Student: How does a binder grip a site that mixes greasy side chains with exposed backbone and charged groups? The target is an integron-associated effector binding protein domain-containing protein from Lactobacillaceae, possibly just one domain of it.

Target sequence: MNNYEITTKAAFTVLGIGTTLAGSYQELPAQKQAFWTKTVTTPRYQTLRDNAQNAYEFAVNEAIDGKMYYYAGVQTDMQPTTDEERAIQFPASDYLVVQGQADTALNLFAQLEGAAFGQVLPSLTDQAYVGGPNATVITAKAHDQVTGEMWIPLAHK

Starting minibinder, 83 residues: GFKIMPEEEFKEKMKEAAEKVPDYLDDFSEEEREAILNYAKSMVKFVMKSSVENQEKYVKGFAAGLMMLGVSIEDVKKIFKDF

Modelled complex:
């Protein structure tokens, strides 16, 4: 079982390059993987990394008006430059933080999302996810290992 | 838009929405199905214990969580059609 904690975070902004997700359960992982792989190799993503407030890399999920959006981004106060970019406002809140590590970023993201939504969130008695942006966050990279966290804003009863 | 309803009616409709979720899980493995159903149960339990002051937020949050677990956007719309 992944380790987790609930911790208070101040509000922060992620500038993300994004896309919409569509289709069935079987199609969504491939869409996320293709988008992440393409986007993190672009010059624009490198510019974001060069101007980020920390070394973390965010894969953000956000549901807006019944559509699911997915972003690759960094913590920064930079402004969006295209319609595909969004300054994603993470609220001041308690967050579920699930720890994980894997051999690749994509495997890490899948592990963290599954653990958080399929195991940890259902086990909570006094908190729940009631919308808002959530992210899998790469916090460290090594030669054969990627370490990160799932950050999910929580509401209390 | 979203129509605010009496608290008792809202809680009952959320329960009814959760009861629909199993109808959309035919393509999932047994393990995946169990995770989705446990999430739905926990969300209803949370709503039943809450002062439901922001009904739209709770519906959208429940829908977002189901999508994170892989329920299609089209099926989520069907589950929550009565809101």
């Amino acid at each position: 079982m992944n380790n987790y904690e609930i911790t208070t975070k101040a509000a922060f902004t992620v500038l993300g390059i994004g896309t919409t997700l569509a289709g069935s359960y079987q199609e969504l992982p491939a869409q996320k993987q293709a988008f992440w792989t393409k986007t993190v190799t672009t010059p624009r993503y490198q510019t974001l990394r060069d101007n980020a407030q920390n070394a973390y890399e965010f894969a953000v999920n956000e549901a807006i008006d019944g559509k699911m959006y997915y972003y690759a981004g960094v913590q920064t106060d930079m402004q969006p430059t295209t319609d595909e970019e969004r300054a994603i406002q993470f609220p001041a809140s308690d967050y579920l933080v699930v720890q994980g590590q894997a051999d690749t970023a994509l495997n890490l993201f899948a592990q963290l999302e599954g653990a958080a939504f399929g195991q940890v969130l259902p086990s909570l008695t006094d908190q729940a996810y009631v919308g808002g942006p959530n992210a899998t966050v790469i916090t460290a990279k090594a030669h054969d290992q990627v370490t990160g966290e799932m950050w999910i804003p929580l509401a209390h009863k | 838009g979203f129509k605010i309803m009496p608290e008792e009616e809202f809680k009952e409709k959320m329960k009814e929405a959760a009861e629909k979720v199993p109808d959309y899980l035919d393509d999932f493995s047994e393990e995946e199905r169990e995770a989705i159903l446990n999430y739905a149960k926990s969300m209803v339990k949370f709503v039943m214990k809450s002062s439901v002051e922001n009904q739209e937020k709770y519906v959208k949050g429940f829908a977002a969580g189901l999508m994170m677990l892989g329920v299609s956007i089209e099926d989520v719309k069907k589950i929550f059609k009565d809101f």

Tutor: It has to cover nonpolar surface without leaving polar groups stranded, here mainly using its second and third helices. All the structures and binding effects are computed, and only experiments could confirm them. Each design is compared with the best so far, the baseline.

Student: With phenylalanine in place of Tyr39 and aspartate in place of Tyr58, does the binder become less sticky?

Tutor: Yes, much less sticky, by prediction. Tyr39 rests against target Leu121 and Pro122, and Tyr58 against target Val130, whereas both replacements only graze the surface. Aspartate seems a poor partner for valine, but this design cannot separate the swaps.

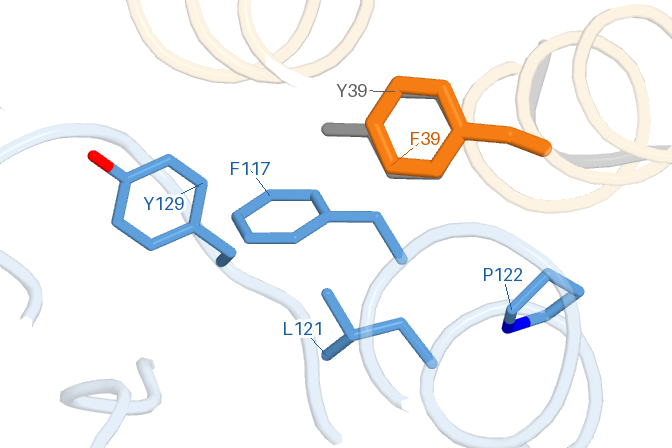
Phenylalanine (orange) in place of binder Tyr39 (gray), with target Phe117, Leu121, Pro122 and Tyr129 in blue. Each close-up shows one of several predicted models, with close polar atoms joined by dashes; only those that persist from model to model count as bonds in the text.

Student: How do leucine in place of Phe46 and alanine in place of Leu69 compare with the baseline?

Tutor: They probably underperform it. Phe46 spans two target loop segments, Asp126 to Ala128 and Ala155 to Lys157, which leucine hardly reaches. Alanine gives up Leu69's contact with target Phe117. New hydrogen bonds elsewhere apparently fail to repay the lost packing.

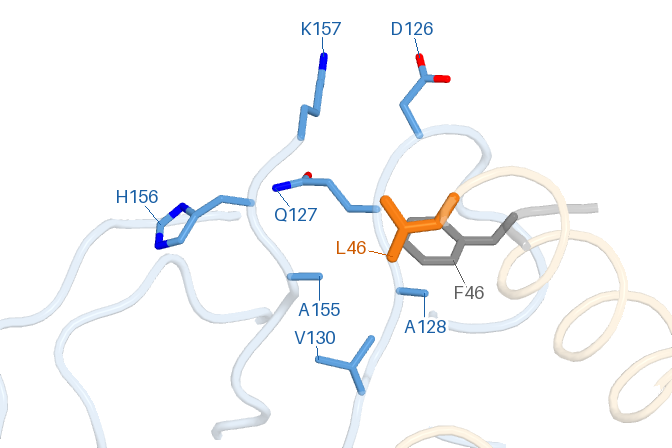
Leucine in place of binder Phe46, with target Gln127, Ala128, His156 and Lys157.

Student: Say we put glutamate in place of Lys49 and arginine in place of Lys57. Gain, loss or no real change?

Tutor: A predicted gain, and both enter the baseline. Lys49, on helix 2, sits near the like charge of target Lys157, while glutamate forms a salt bridge with it. Arginine keeps lysine's contact with target Val130. Turning repulsion into attraction is a plausible reason, though neither swap appears alone.

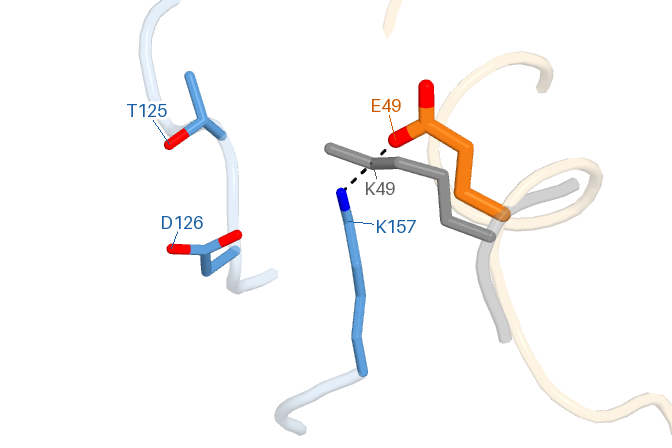
Glutamate in place of binder Lys49, with target Thr125, Asp126 and Lys157.

Student: I'm deciding whether to order threonine in place of Ser42 with phenylalanine in place of Leu69. Better or worse?

Tutor: Worse; predicted binding drops. Threonine hydrogen-bonds to the backbone of target Pro122, and phenylalanine touches both that proline and target Phe117. However, binder Tyr39 trades its packing against Leu121 and Pro122 for a backbone hydrogen bond, and binder Arg57 leaves target Val130. The new contacts may displace better ones.

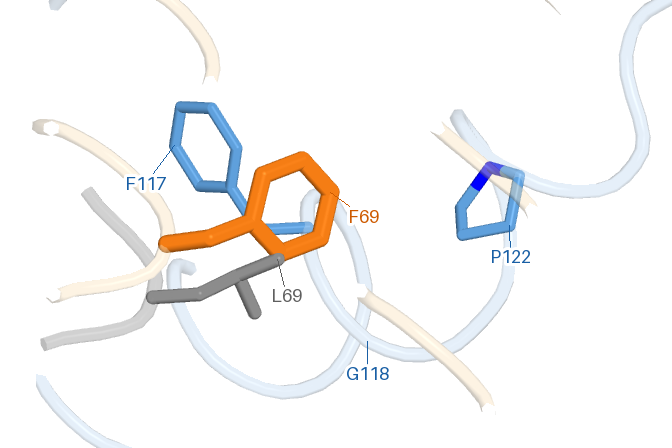
Phenylalanine in place of binder Leu69, with target Phe117, Gly118 and Pro122.

Student: What do leucine in place of Ala35 and phenylalanine in place of Arg57 do to affinity?

Tutor: They sharply reduce the computed affinity. Position 35 still meets target Gly118, and position 57 still meets target Val130, so the contacts don't explain the drop.

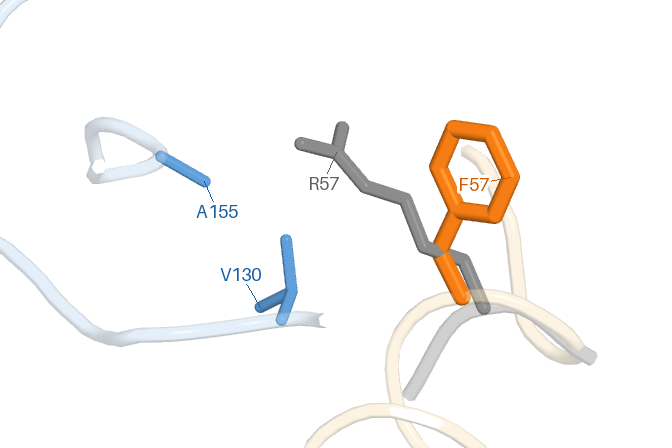
Phenylalanine in place of binder Arg57, with target Val130 and Ala155.

Student: Is the design with threonine in place of Tyr39 and glutamine in place of Lys77 worse at binding?

Tutor: Yes, it is predicted to be worse. Threonine hydrogen-bonds to the backbone of target Phe117 but surrenders the ring's contacts with Leu121 and Pro122. Position 77, on helix 4, only brushes target Gly66 either way, so the missing ring is the likelier cause.

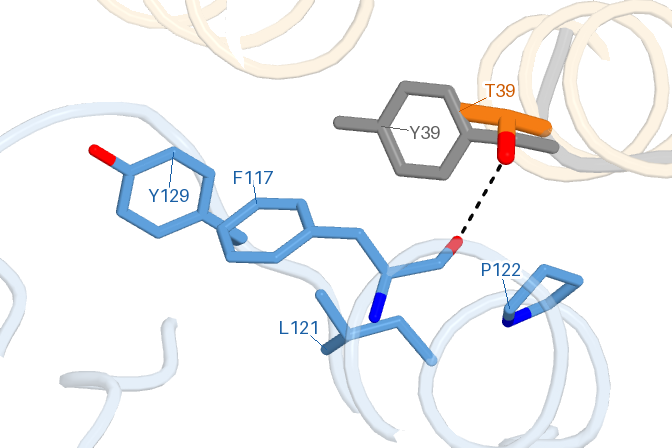
Threonine in place of binder Tyr39, with target Phe117, Leu121 and Pro122.

Student: Does phenylalanine in place of Glu32 make the binder less sticky?

Tutor: Yes, less sticky in the model. This helix 2 glutamate hydrogen-bonds to target Tyr25, whereas phenylalanine can only lie against it. Binder Met67 also loses touch with target Met68. Ring contact seems a poor exchange for a polar partner here.

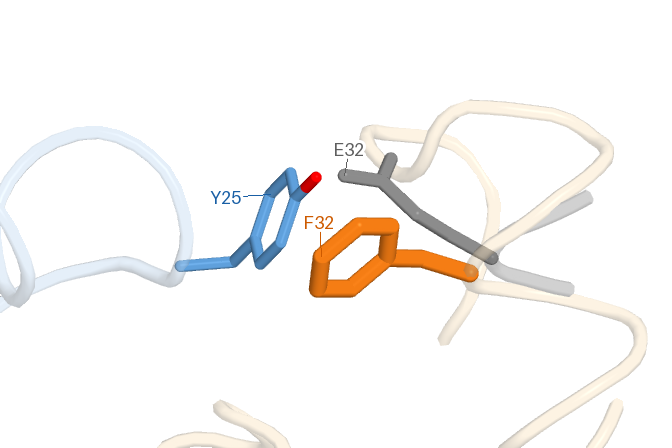
Phenylalanine in place of binder Glu32, with target Tyr25.

Student: Evaluate isoleucine in place of Tyr39 with lysine in place of Glu49.

Tutor: It probably underperforms the baseline by a wide margin. Isoleucine keeps tyrosine's contacts with target Leu121 and Pro122 and adds Phe117, but lysine breaks the salt bridge to target Lys157. That fits a preference for negative charge at 49, although isoleucine may share the blame.

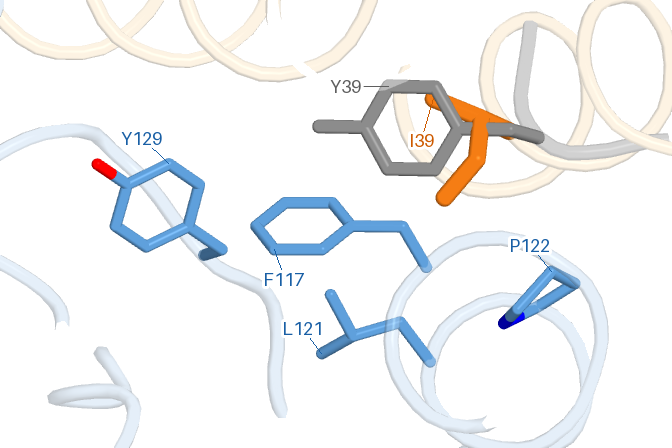
Isoleucine in place of binder Tyr39, with target Phe117, Leu121 and Pro122.

Student: Suppose we put glutamate in place of Asp27 and phenylalanine in place of Asn38. Gain, loss or neither?

Tutor: A computed gain, and both are carried forward. The old residues scarcely reach the target. Glu27, in a loop, now lies against target Tyr25 and makes a backbone hydrogen bond with it, while Phe38 on helix 2 covers target Pro122 and Ser123. Aromatic rings stack well on proline, which may help offset binder Glu32's lost hydrogen bond and Tyr39's lost packing.

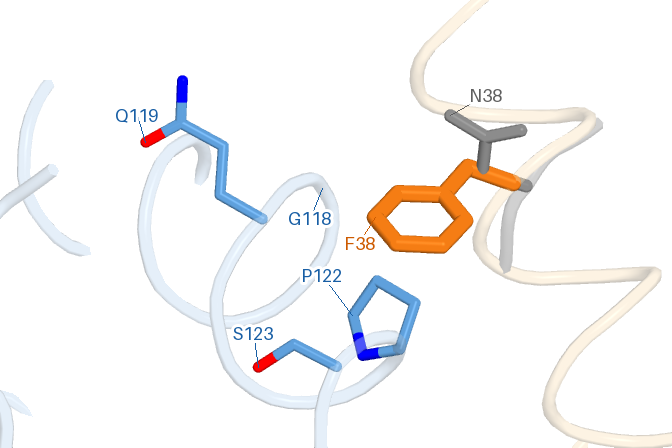
Phenylalanine in place of binder Asn38, with target Pro122 and Ser123.

Student: If I order tyrosine in place of Phe46 with asparagine in place of Met68, should I expect better or worse binding?

Tutor: Much worse; modelled binding falls steeply. Tyrosine adds a hydrogen bond to the backbone of target His156, and asparagine one to target Asn61. Yet methionine's contacts with target Glu113 and Asn134 vanish, and helix 2 loses some packing. Polar groups must shed water to bind, and these bonds may not cover that cost.

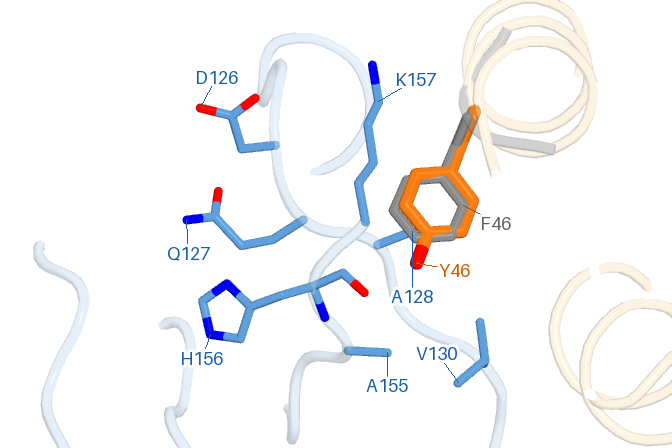
Tyrosine in place of binder Phe46, with target Gln127, Ala128, His156 and Lys157.

Student: What happens to affinity with tyrosine in place of Phe38 and serine in place of Gly61?

Tutor: Predicted affinity falls a long way. Tyrosine keeps target Pro122 but loses Ser123. On helix 3, where glycine makes little contact, serine presses against target Tyr129 and Val130 and hydrogen-bonds to nearby backbone. Binder Glu27 also lets go of target Tyr25. A side chain at 61 might shift the binder's seating, but either swap could be responsible.

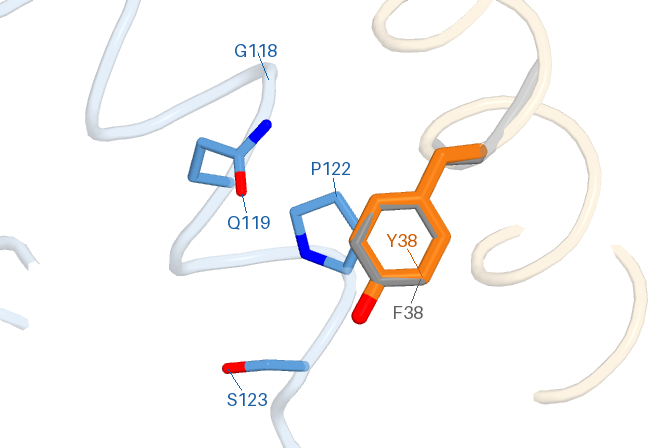
Tyrosine in place of binder Phe38, with target Pro122 and Ser123.

Student: Is glycine in place of Ala64 worse for binding?

Tutor: No, it is predicted to be better, and it joins the baseline. Alanine touches target Tyr129, while glycine only skims target Ala63 and Met68. Binder Tyr39 gains target Leu121 and binder Leu69 gains target Gly118, though binder Met68 loses target Asn134. Glycine usually destabilizes a helix, but removing the methyl may let helix 3 settle more comfortably.

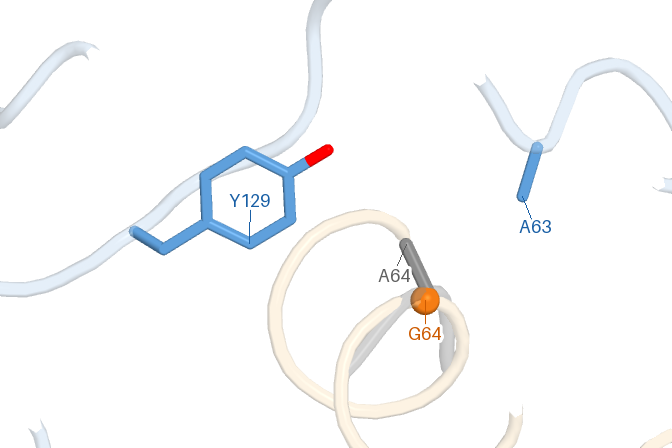
Glycine in place of binder Ala64, with target Ala63 and Tyr129.

Student: With valine in place of Tyr39 and proline in place of Glu49, is the binder less sticky?

Tutor: Yes, far less, by prediction. The baseline residues contact target Phe117, Leu121 and Lys157, but this design yields no reliable bound structure to compare. Proline cannot form the salt bridge and may distort helix 2, while valine offers less surface than tyrosine.

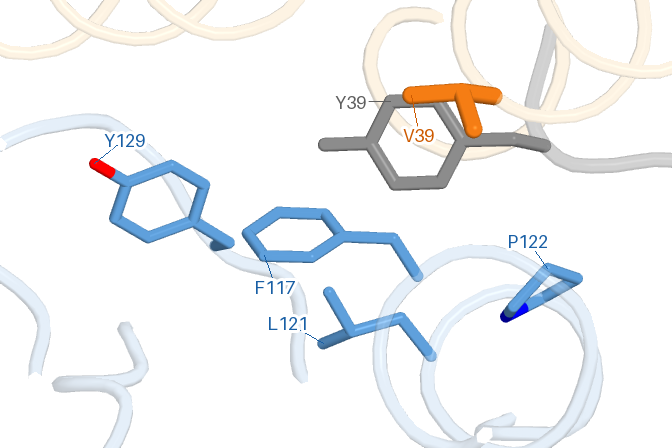
Valine in place of binder Tyr39, with target Phe117, Leu121 and Pro122.

Student: How does isoleucine in place of Gly70 measure up?

Tutor: It probably falls far short of the baseline. Gly70 sits in a loop, just within reach of target Tyr25, and with isoleucine the binder's placement becomes uncertain. The loop may need glycine's small size or unusual backbone angles, but there are no dependable contacts to judge by.

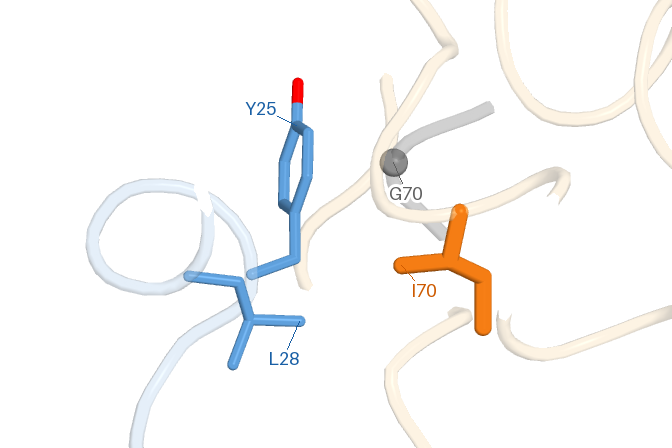
Isoleucine in place of binder Gly70, with target Tyr25 and Leu28.

Student: Say we engineer aspartate in place of Glu27 and tyrosine in place of Met43. Any gain or loss?

Tutor: No real change is predicted. The shorter aspartate loses target Tyr25. Tyrosine keeps methionine's contact with target Ala128 and adds a hydrogen bond to the backbone of target Tyr129. The effects may cancel, or both may be small.

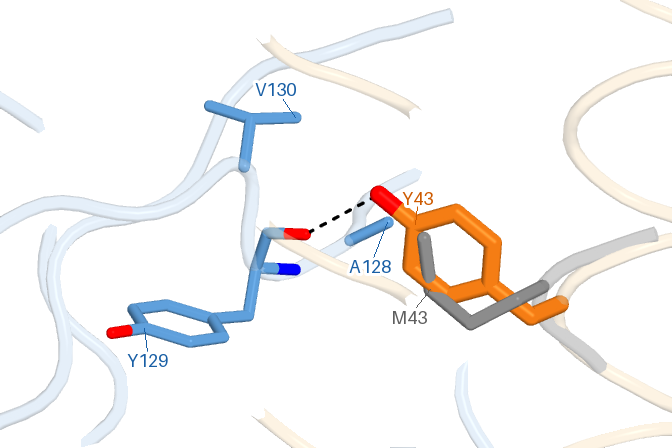
Tyrosine in place of binder Met43, with target Ala128, Tyr129 and Val130.

Student: I'm considering ordering histidine in place of Glu32 with phenylalanine in place of Tyr39. Better or worse?

Tutor: Neither; expected binding is about the same. Histidine leans on target Tyr25, which Glu32 hardly reaches in this baseline, while phenylalanine loosens tyrosine's hold on target Phe117 and Leu121. This tolerance hints that Asp58 is the larger problem in the first design, though the backgrounds differ.

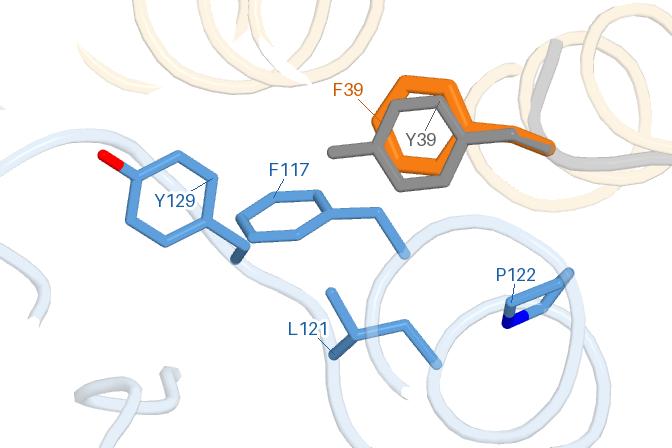
Phenylalanine in place of binder Tyr39, with target Phe117, Leu121 and Pro122.

Student: What do isoleucine in place of Glu27 and glutamine in place of Arg57 do to affinity?

Tutor: They leave predicted affinity about where it is. Isoleucine mostly loses target Tyr25, and glutamine keeps the contact with target Val130. Neither charge seems essential, which points toward Phe38 in the gain it shares with Glu27, without proving it.

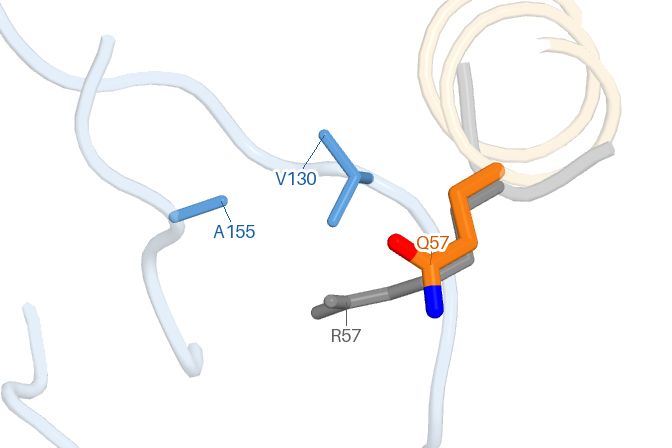
Glutamine in place of binder Arg57, with target Val130 and Ala155.

Student: Is binding worse with asparagine in place of Phe38 and alanine in place of Gly61?

Tutor: Yes, far worse in the prediction. Asparagine largely uncovers target Pro122 and Ser123, while alanine meets target Tyr129 and Val130 where glycine leaves room. Losing the ring, crowding position 61, or both could explain it.

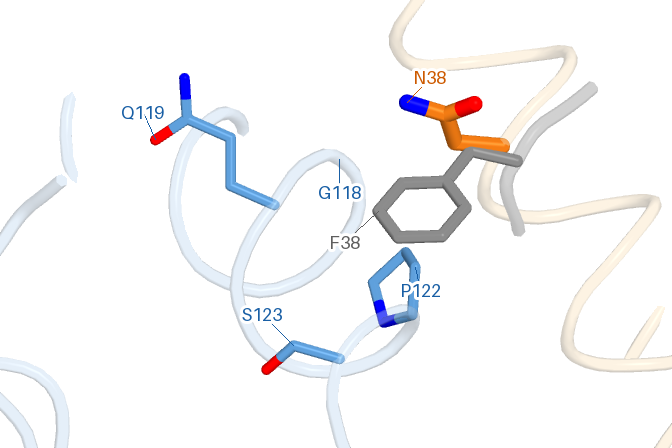
Asparagine in place of binder Phe38, with target Pro122 and Ser123.

Student: Which design is best overall?

Tutor: The one carrying Glu27, Phe38, Glu49, Arg57 and Gly64. It is predicted to bind far better than the start, and its interface is modelled with confidence.

Final sequence: GFKIMPEEEFKEKMKEAAEKVPDYLDEFSEEEREAILFYAKSMVKFVMESSVENQERYVKGFAGGLMMLGVSIEDVKKIFKDF

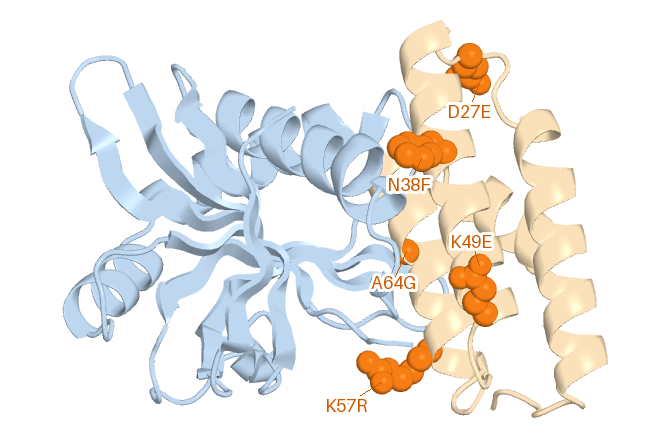
The whole final complex, with the target pale blue, the binder pale orange and side chains that differ from the start as orange spheres.

Student: So what does this target want from a binder?

Tutor: Along binder helix 2, the predictions favor phenylalanine at 38 over target Pro122, an aromatic ring at 39 near target Phe117 and Leu121, phenylalanine at 46 between the target loops, and glutamate at 49 facing target Lys157. On helix 3, they favor Tyr58 and a long polar side chain at 57 against target Val130, nonpolar Met68 and Leu69 around target Phe117, and glycine at 61 and 64. Glycine also suits loop position 70, while 27 and 43 look more tolerant.

They disfavor lysine or proline at 49, branched side chains at 39, phenylalanine at 32, added bulk at 35 and 57 together, and hydrogen bonds bought at the expense of packing. Only positions 32, 64 and 70 have single swaps behind them, so the other preferences are inferences from pairs.